Binder substitutions against 3-oxoacyl-[acyl-carrier-protein] reductase

An arginine on an exposed strand, flanked by helices, marks this site on 3-oxoacyl-[acyl-carrier-protein] reductase, an enzyme of fatty acid synthesis, here from Pseudomonadota. All structures and changes in binding described below were computed, and none was measured.

Target sequence: MNNAGISPKSGADGRRAEAWEMPPEEWRRVIDVNLTGAFNCVRALSPGMKAQGKGRIVNIASVAGRTYCDIVGVHYAASKAALIGFTKHLAGELGPYGITVNAIAPGRIDTPMMRGTASTANEAVRLSTPLRRLGQPEEVAATCVFLTSDASAFVTGQVVDVAGGWLMT

Starting minibinder, 76 residues: GDERVIVTDPDGDFYRIDRIDDDVLRLVVVPVDPDDEDDENVKPKHIINIGSDDEDAEANRAYLDAIFELLIELFS

A model of the two together, with the target as the first chain:
């Protein structure tokens, strides 16, 4: 299951699997990669950051972790929602050591997959978004760089939606 | 495939940006001292967890590329 920038598509006609038909091994794989992977990284690297007394951790979540998104499977949504709780809890644990932990929840972003889709799908996204456009990957990146800079030193435990107002929390 | 780039910020400090681009997409920014030949035990300053290669892969790779390029530009 590669690549169109979408969660595994094991459902009928290449769509995401419905919850009642989702193979259990697909569920386990997505949870393990998306959530356990972030945990393993923090477990391995945070001791070094703690010893330095400073650091910045940014996790890329998704708007699918906050609200219904019809193009992803429930395992993806669950893993991205869990990253939000993971982020907030780690911010509390690591804050005393000068480490901030934040997440970004990207919404409707212009990717190679989106450029290949019908213009009517892109128009629907535009009309449903207060800023009336898709976001760009560089806009997600700019928010990430802010969250890794000293300008954001008092920002921790936050989830920043980068969604053009499509989602407000 | 992993990739490492050494960059220097405007203040003259050196950093190594580790780009992890395998099953997991991640950037790790590590301060380094170019005069310290034993600097392999440097502690990360920034960790950016993006996601997996097989979930939302095109978007996650676009984020990886854009963040990586912007970090390099900020240090140049």

The binder's fourth strand paired with the target's strand through R56, V58 and I60. Its third strand faced target G37, C41 and L45, while its helix lay along target P137 to V145. Each round was compared with the reference, the best design up to that point.

Round 1, R26I+K43Q+I50V, gave a large predicted loss. Binder R26 had hydrogen-bonded to the backbone of target G37 and rested on C41, K43 had met target G48 and Q52, and I50 had touched target I60. The variant could not be placed reliably, and no single substitution could be blamed.

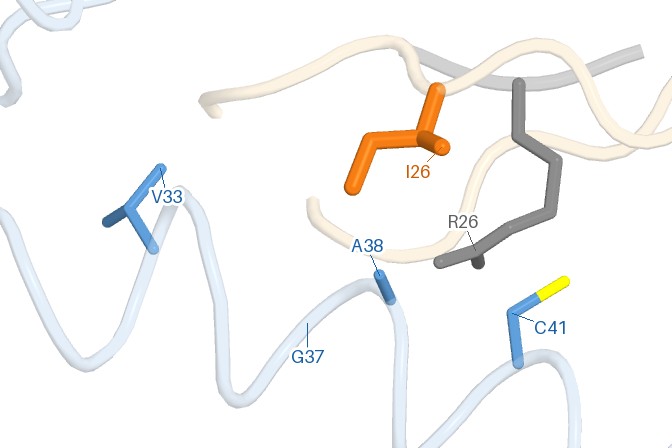
R26I near target V33, G37, A38 and C41, with the old side chain gray, the new one orange and target residues blue. In every panel, a dashed line is a polar contact in that particular model; the text follows the consensus of the predictions, so the two can differ.

In round 2, I48M sent computed binding sharply down. The isoleucine, on the pairing strand, had fitted against target C144 and T148; with methionine, the binder's position became uncertain. A compact, branched side chain probably supported the strand better than a long, flexible one.

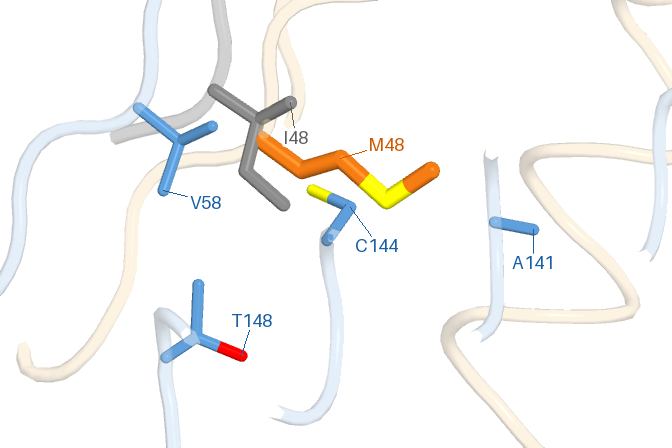
I48M, laid onto the earlier pose, with target V58, A141, C144 and T148.

D23P, in round 3, was predicted to improve binding and became the reference. Both residues only grazed target V33, so contacts did not explain the gain. Proline may have stiffened this binder loop.

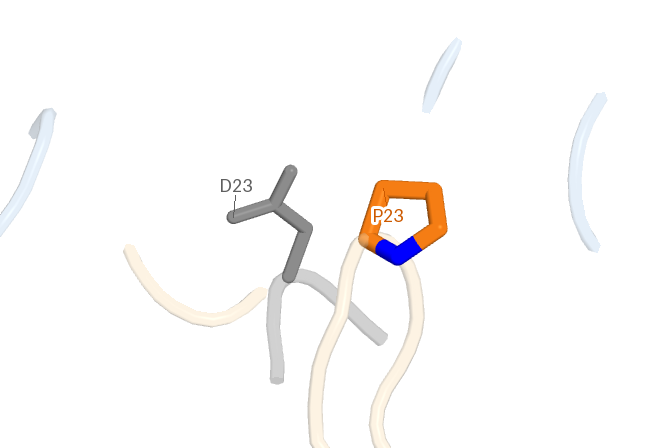
D23P, with no target residue close enough to be drawn.

With P44L in round 4, predicted affinity was much lower. Leucine kept this loop position's contacts with target L45, M49 and Q52 but lost G48. Binder K43 also left G48, and V28 left target L45. The proline ring seemed to shape the approach to the pairing strand.

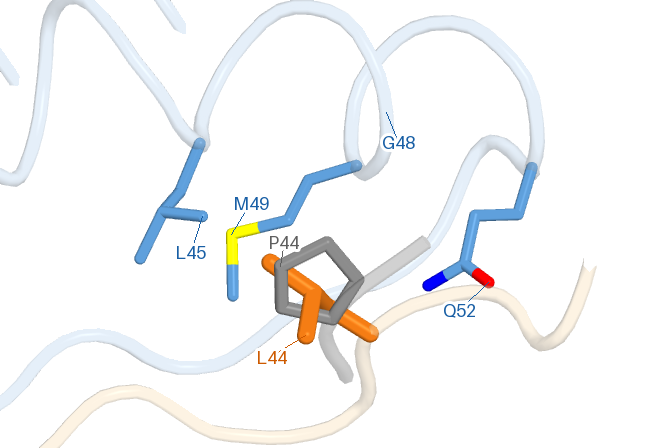
P44L beside target L45, G48, M49 and Q52.

Round 5 brought K45R+L70R, a predicted gain, and both were carried forward. On the strand, R45 kept the backbone pairing with target R56, added a hydrogen bond to Q52 and leaned on K54 despite their like charges. On the helix, R70 added target A142 to the A141 and V145 contacts leucine had made. Either substitution could have been responsible.

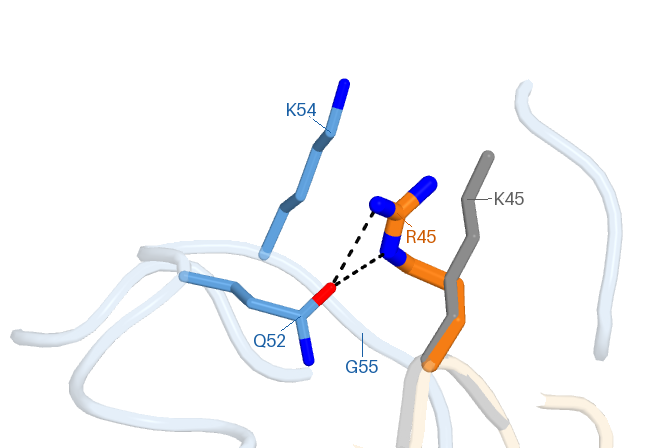
K45R with target Q52, K54 and G55.

R70K, in round 6, left computed binding about level, so arginine stayed. Lysine touched the same target residues and also reached E138. The hydrocarbon stem common to both side chains may have mattered more than the type of charged tip.

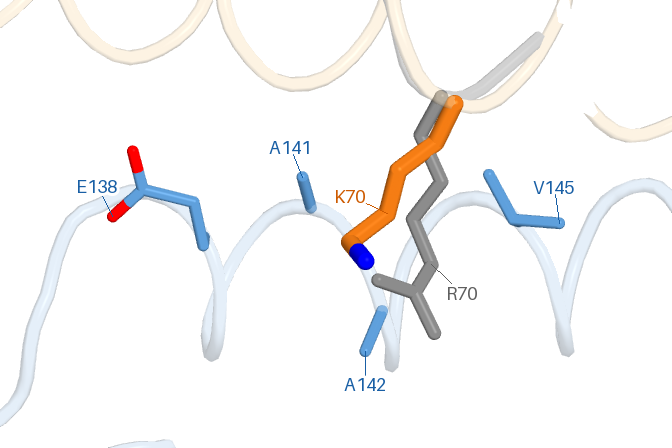
R70K with target E138, A141, A142 and V145.

Predicted affinity was higher with H46K in round 7, which became the reference. Histidine, on the pairing strand, had lain against target R56 and hydrogen-bonded to its backbone. Lysine instead met target T148 and bonded to that residue's backbone, perhaps a better fit. Binder P44 and L74 gained contact with target M49 and V145 respectively, while I47 lost target C41.

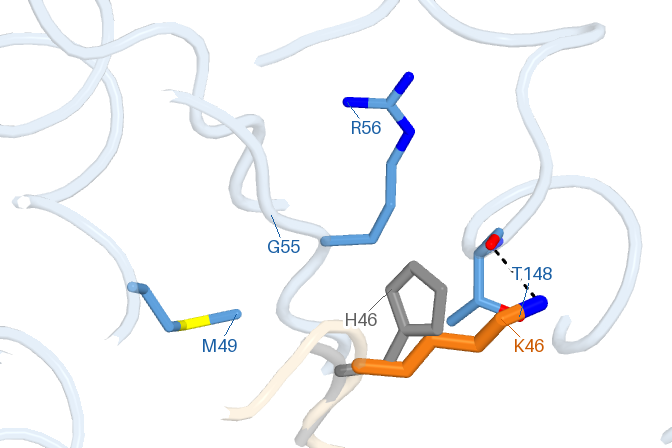
H46K with target M49, G55, R56 and T148.

Round 8 tried R26G, which was predicted to impair binding severely. Arginine had covered target C41, whereas glycine made no lasting contact. Binder D54 also lost a salt bridge to target R29, and R70 lost target A141. Glycine probably both uncovered the cysteine and loosened the binder's third strand.

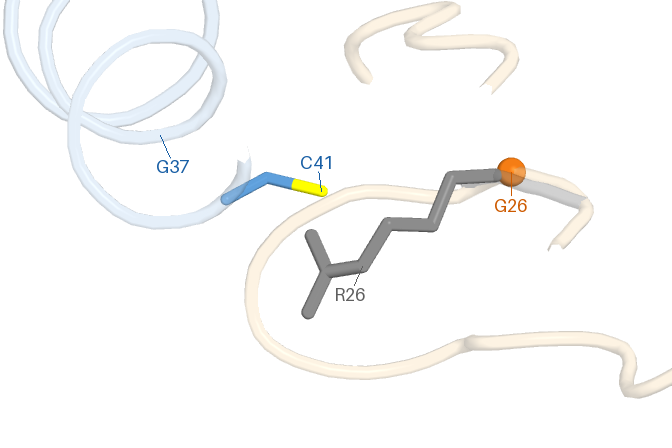
R26G opposite target G37 and C41.

E55A+D56T+A66P, in round 9, was far inferior by the score, and no dependable complex emerged. In the binder's loop, E55 had touched target P8 and formed a salt bridge with R29, while D56 had brushed target I6, Y76 and M113. A66 had sat against target P137 and E138. A proline within the helix was a plausible cause, though it was not tested alone.

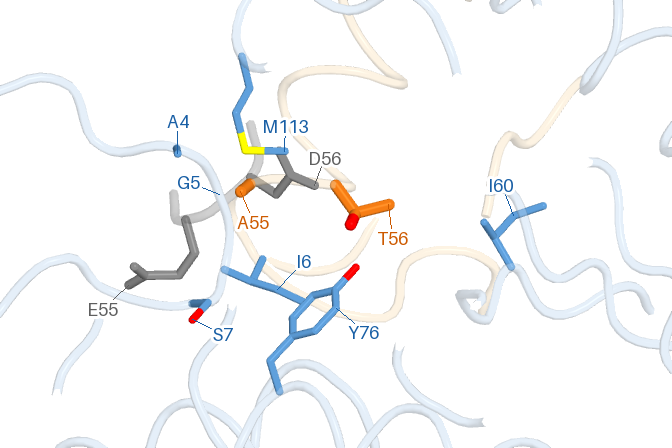
E55A and D56T, laid onto the earlier pose, with target residues including I6, S7, Y76 and M113.

Computed binding fell steeply in round 10 with K46Y+I48K+E58I, again leaving the binder's placement unresolved. K46 had bonded to target T148, I48 had met target C144 and T148, and E58 had touched target P112. A charge on the largely nonpolar patch under position 48 may have been costly, but the other substitutions could have contributed.

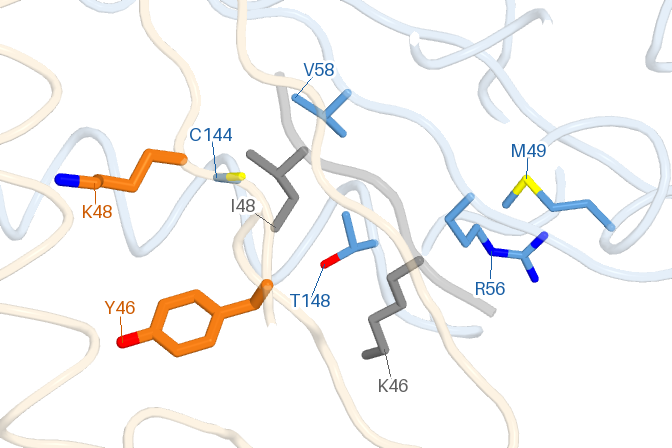
K46Y and I48K, laid onto the earlier pose, with target M49, R56, V58, C144 and T148.

Round 11 combined K43P+K46I+A62L for a predicted gain, and all three entered the reference. P43 preserved the loop's contacts with target G48 and Q52. I46 gave up the hydrogen bond to target T148 but lay against both T148 and R56, and L62 extended the helix's reach from target P137 to T111. Binder I47 regained target C41, although V28, P44 and L74 lost contacts. Added rigidity and nonpolar coverage were possible reasons, which this round could not separate.

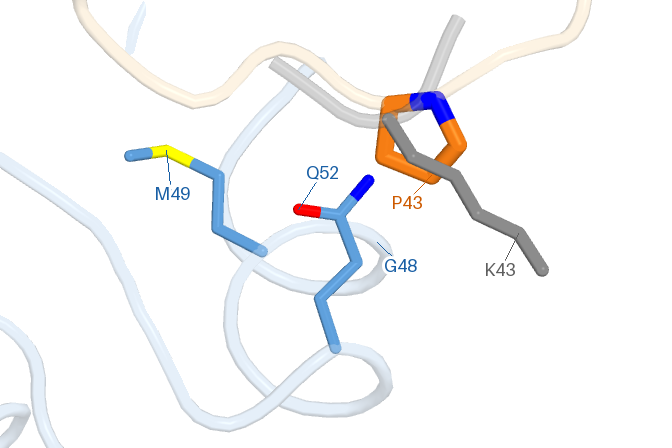
K43P with target G48, M49 and Q52.

Computed binding went up with V24P in round 12, and it was kept. Valine had only skimmed target V33 and G37; proline settled against both, plausibly holding the loop close to that helix. Hydrogen bonds also appeared from the backbone of binder I50 to target K80 and from S52 to target N34, and D56 reached target V72.

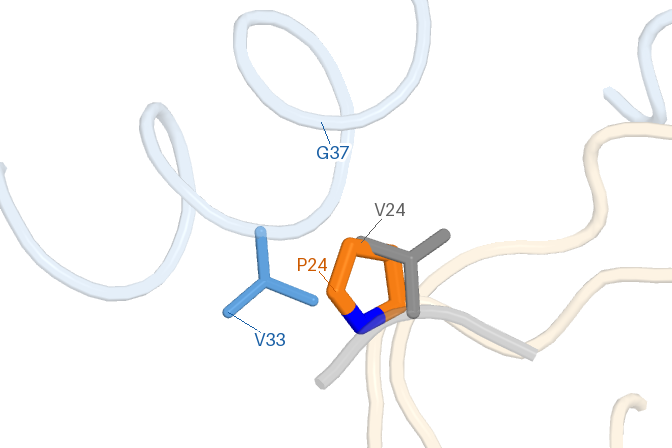
V24P against target V33 and G37.

Y63Q, in round 13, produced a large predicted loss. The tyrosine had projected from the binder's helix into a hydrophobic cluster of target I60, P106, I109, P137 and V140. Glutamine retained only the last two, and its hydrogen bond to the P137 backbone apparently could not make up for the missing ring. Binder S52 and D56 lost contacts as well.

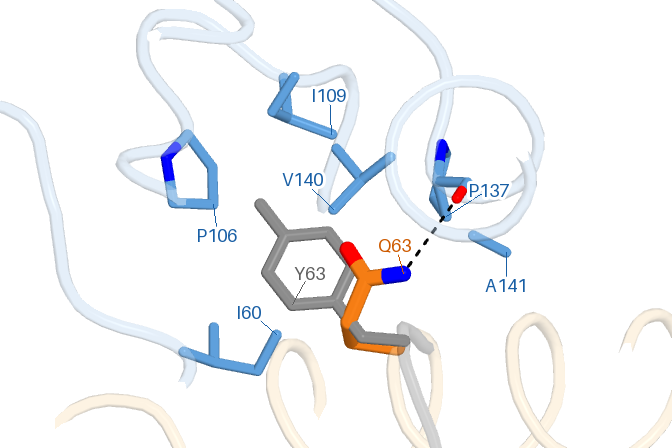
Y63Q among target I60, P106, I109, P137, V140 and A141.

With E55N+Y63N in round 14, predicted affinity was far lower. N55 touched target S7, where glutamate had brushed K9 and M113. N63 scarcely reached target P137, the binder shifted, and the hydrogen bonds from I50 and S52 disappeared. Alongside Y63Q, this suggested that a smaller polar residue could not fill the cluster, although E55N may have played a part.

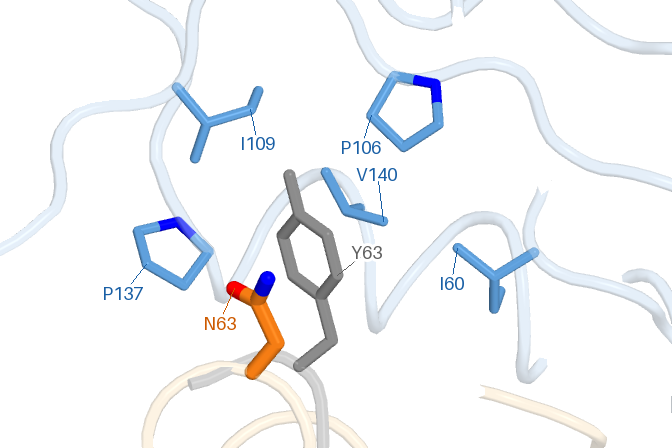
Y63N with target I60, P106, I109, P137 and V140.

Round 15, R45M+N49R+E58I, was predicted to impair binding heavily and yielded no trustworthy placement. R45 had leaned on target K54, and E58 had hydrogen-bonded to the backbone of target M113. N49, within the paired strand, had fitted against target A38 and hydrogen-bonded to N59. Arginine may have been too bulky there, but its effect was not isolated.

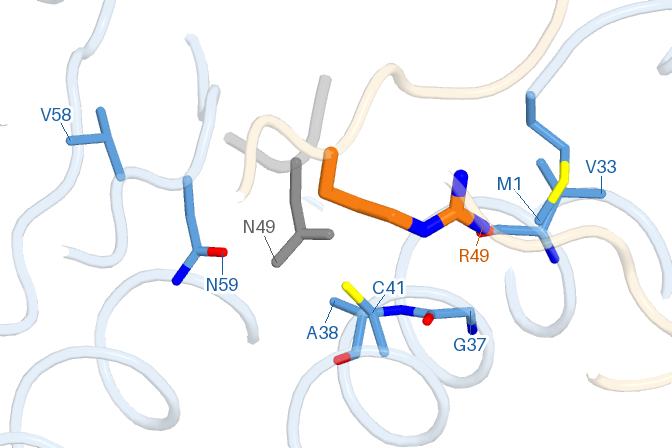
N49R with target residues including A38, C41, V58 and N59.

In round 16, I47Y+D54T was inferior by the score and was dropped. Tyrosine kept the strand pairing and contacts with target C41, L45 and I57, exchanging M49 for V42. T54, in the loop, touched target N3 instead of grazing V30. Hydrogen bonds to target Q52 appeared, but binder P24, N49 and D56 lost target V33, A38 and V72 respectively. The larger ring may have nudged the binder, though D54T could also have mattered.

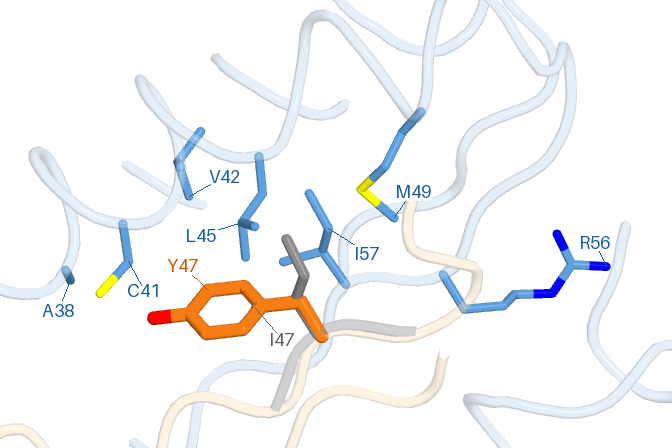
I47Y with target residues including C41, V42, L45, M49 and I57.

The best design was therefore the reference from round 12, carrying D23P+V24P+K43P+K45R+H46I+A62L+L70R. Its predicted affinity was much higher than the starting design's, and its interface was modelled with confidence.

Final sequence: GDERVIVTDPDGDFYRIDRIDDPPLRLVVVPVDPDDEDDENVPPRIIINIGSDDEDAEANRLYLDAIFERLIELFS

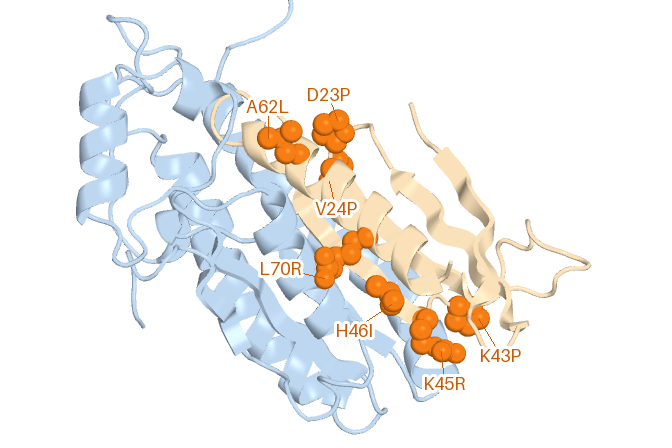
The final complex, with the target pale blue, the binder pale orange and side chains that differ from the start as orange spheres.

For this target, the predictions favored a binder strand paired with target R56, V58 and I60, carrying isoleucine at 48 over target C144 and T148. Isoleucine at 47 and asparagine at 49 also looked worth keeping, though their replacements were tested only in combinations. On the helix, tyrosine at 63 was preferred for the hydrophobic cluster around target P106 and I109, while either arginine or lysine served at 70. Arginine at 26 covered target C41, and prolines suited loop positions 23, 24 and 44. P43, R45, I46, L62 and R70 arrived in favorable groups, without individual credit. The predictions argued against glycine at 26, leucine at 44, methionine at 48 and smaller polar residues at 63, and, less certainly, against charge at 48, bulkier side chains at 47 or 49, and proline within the helix.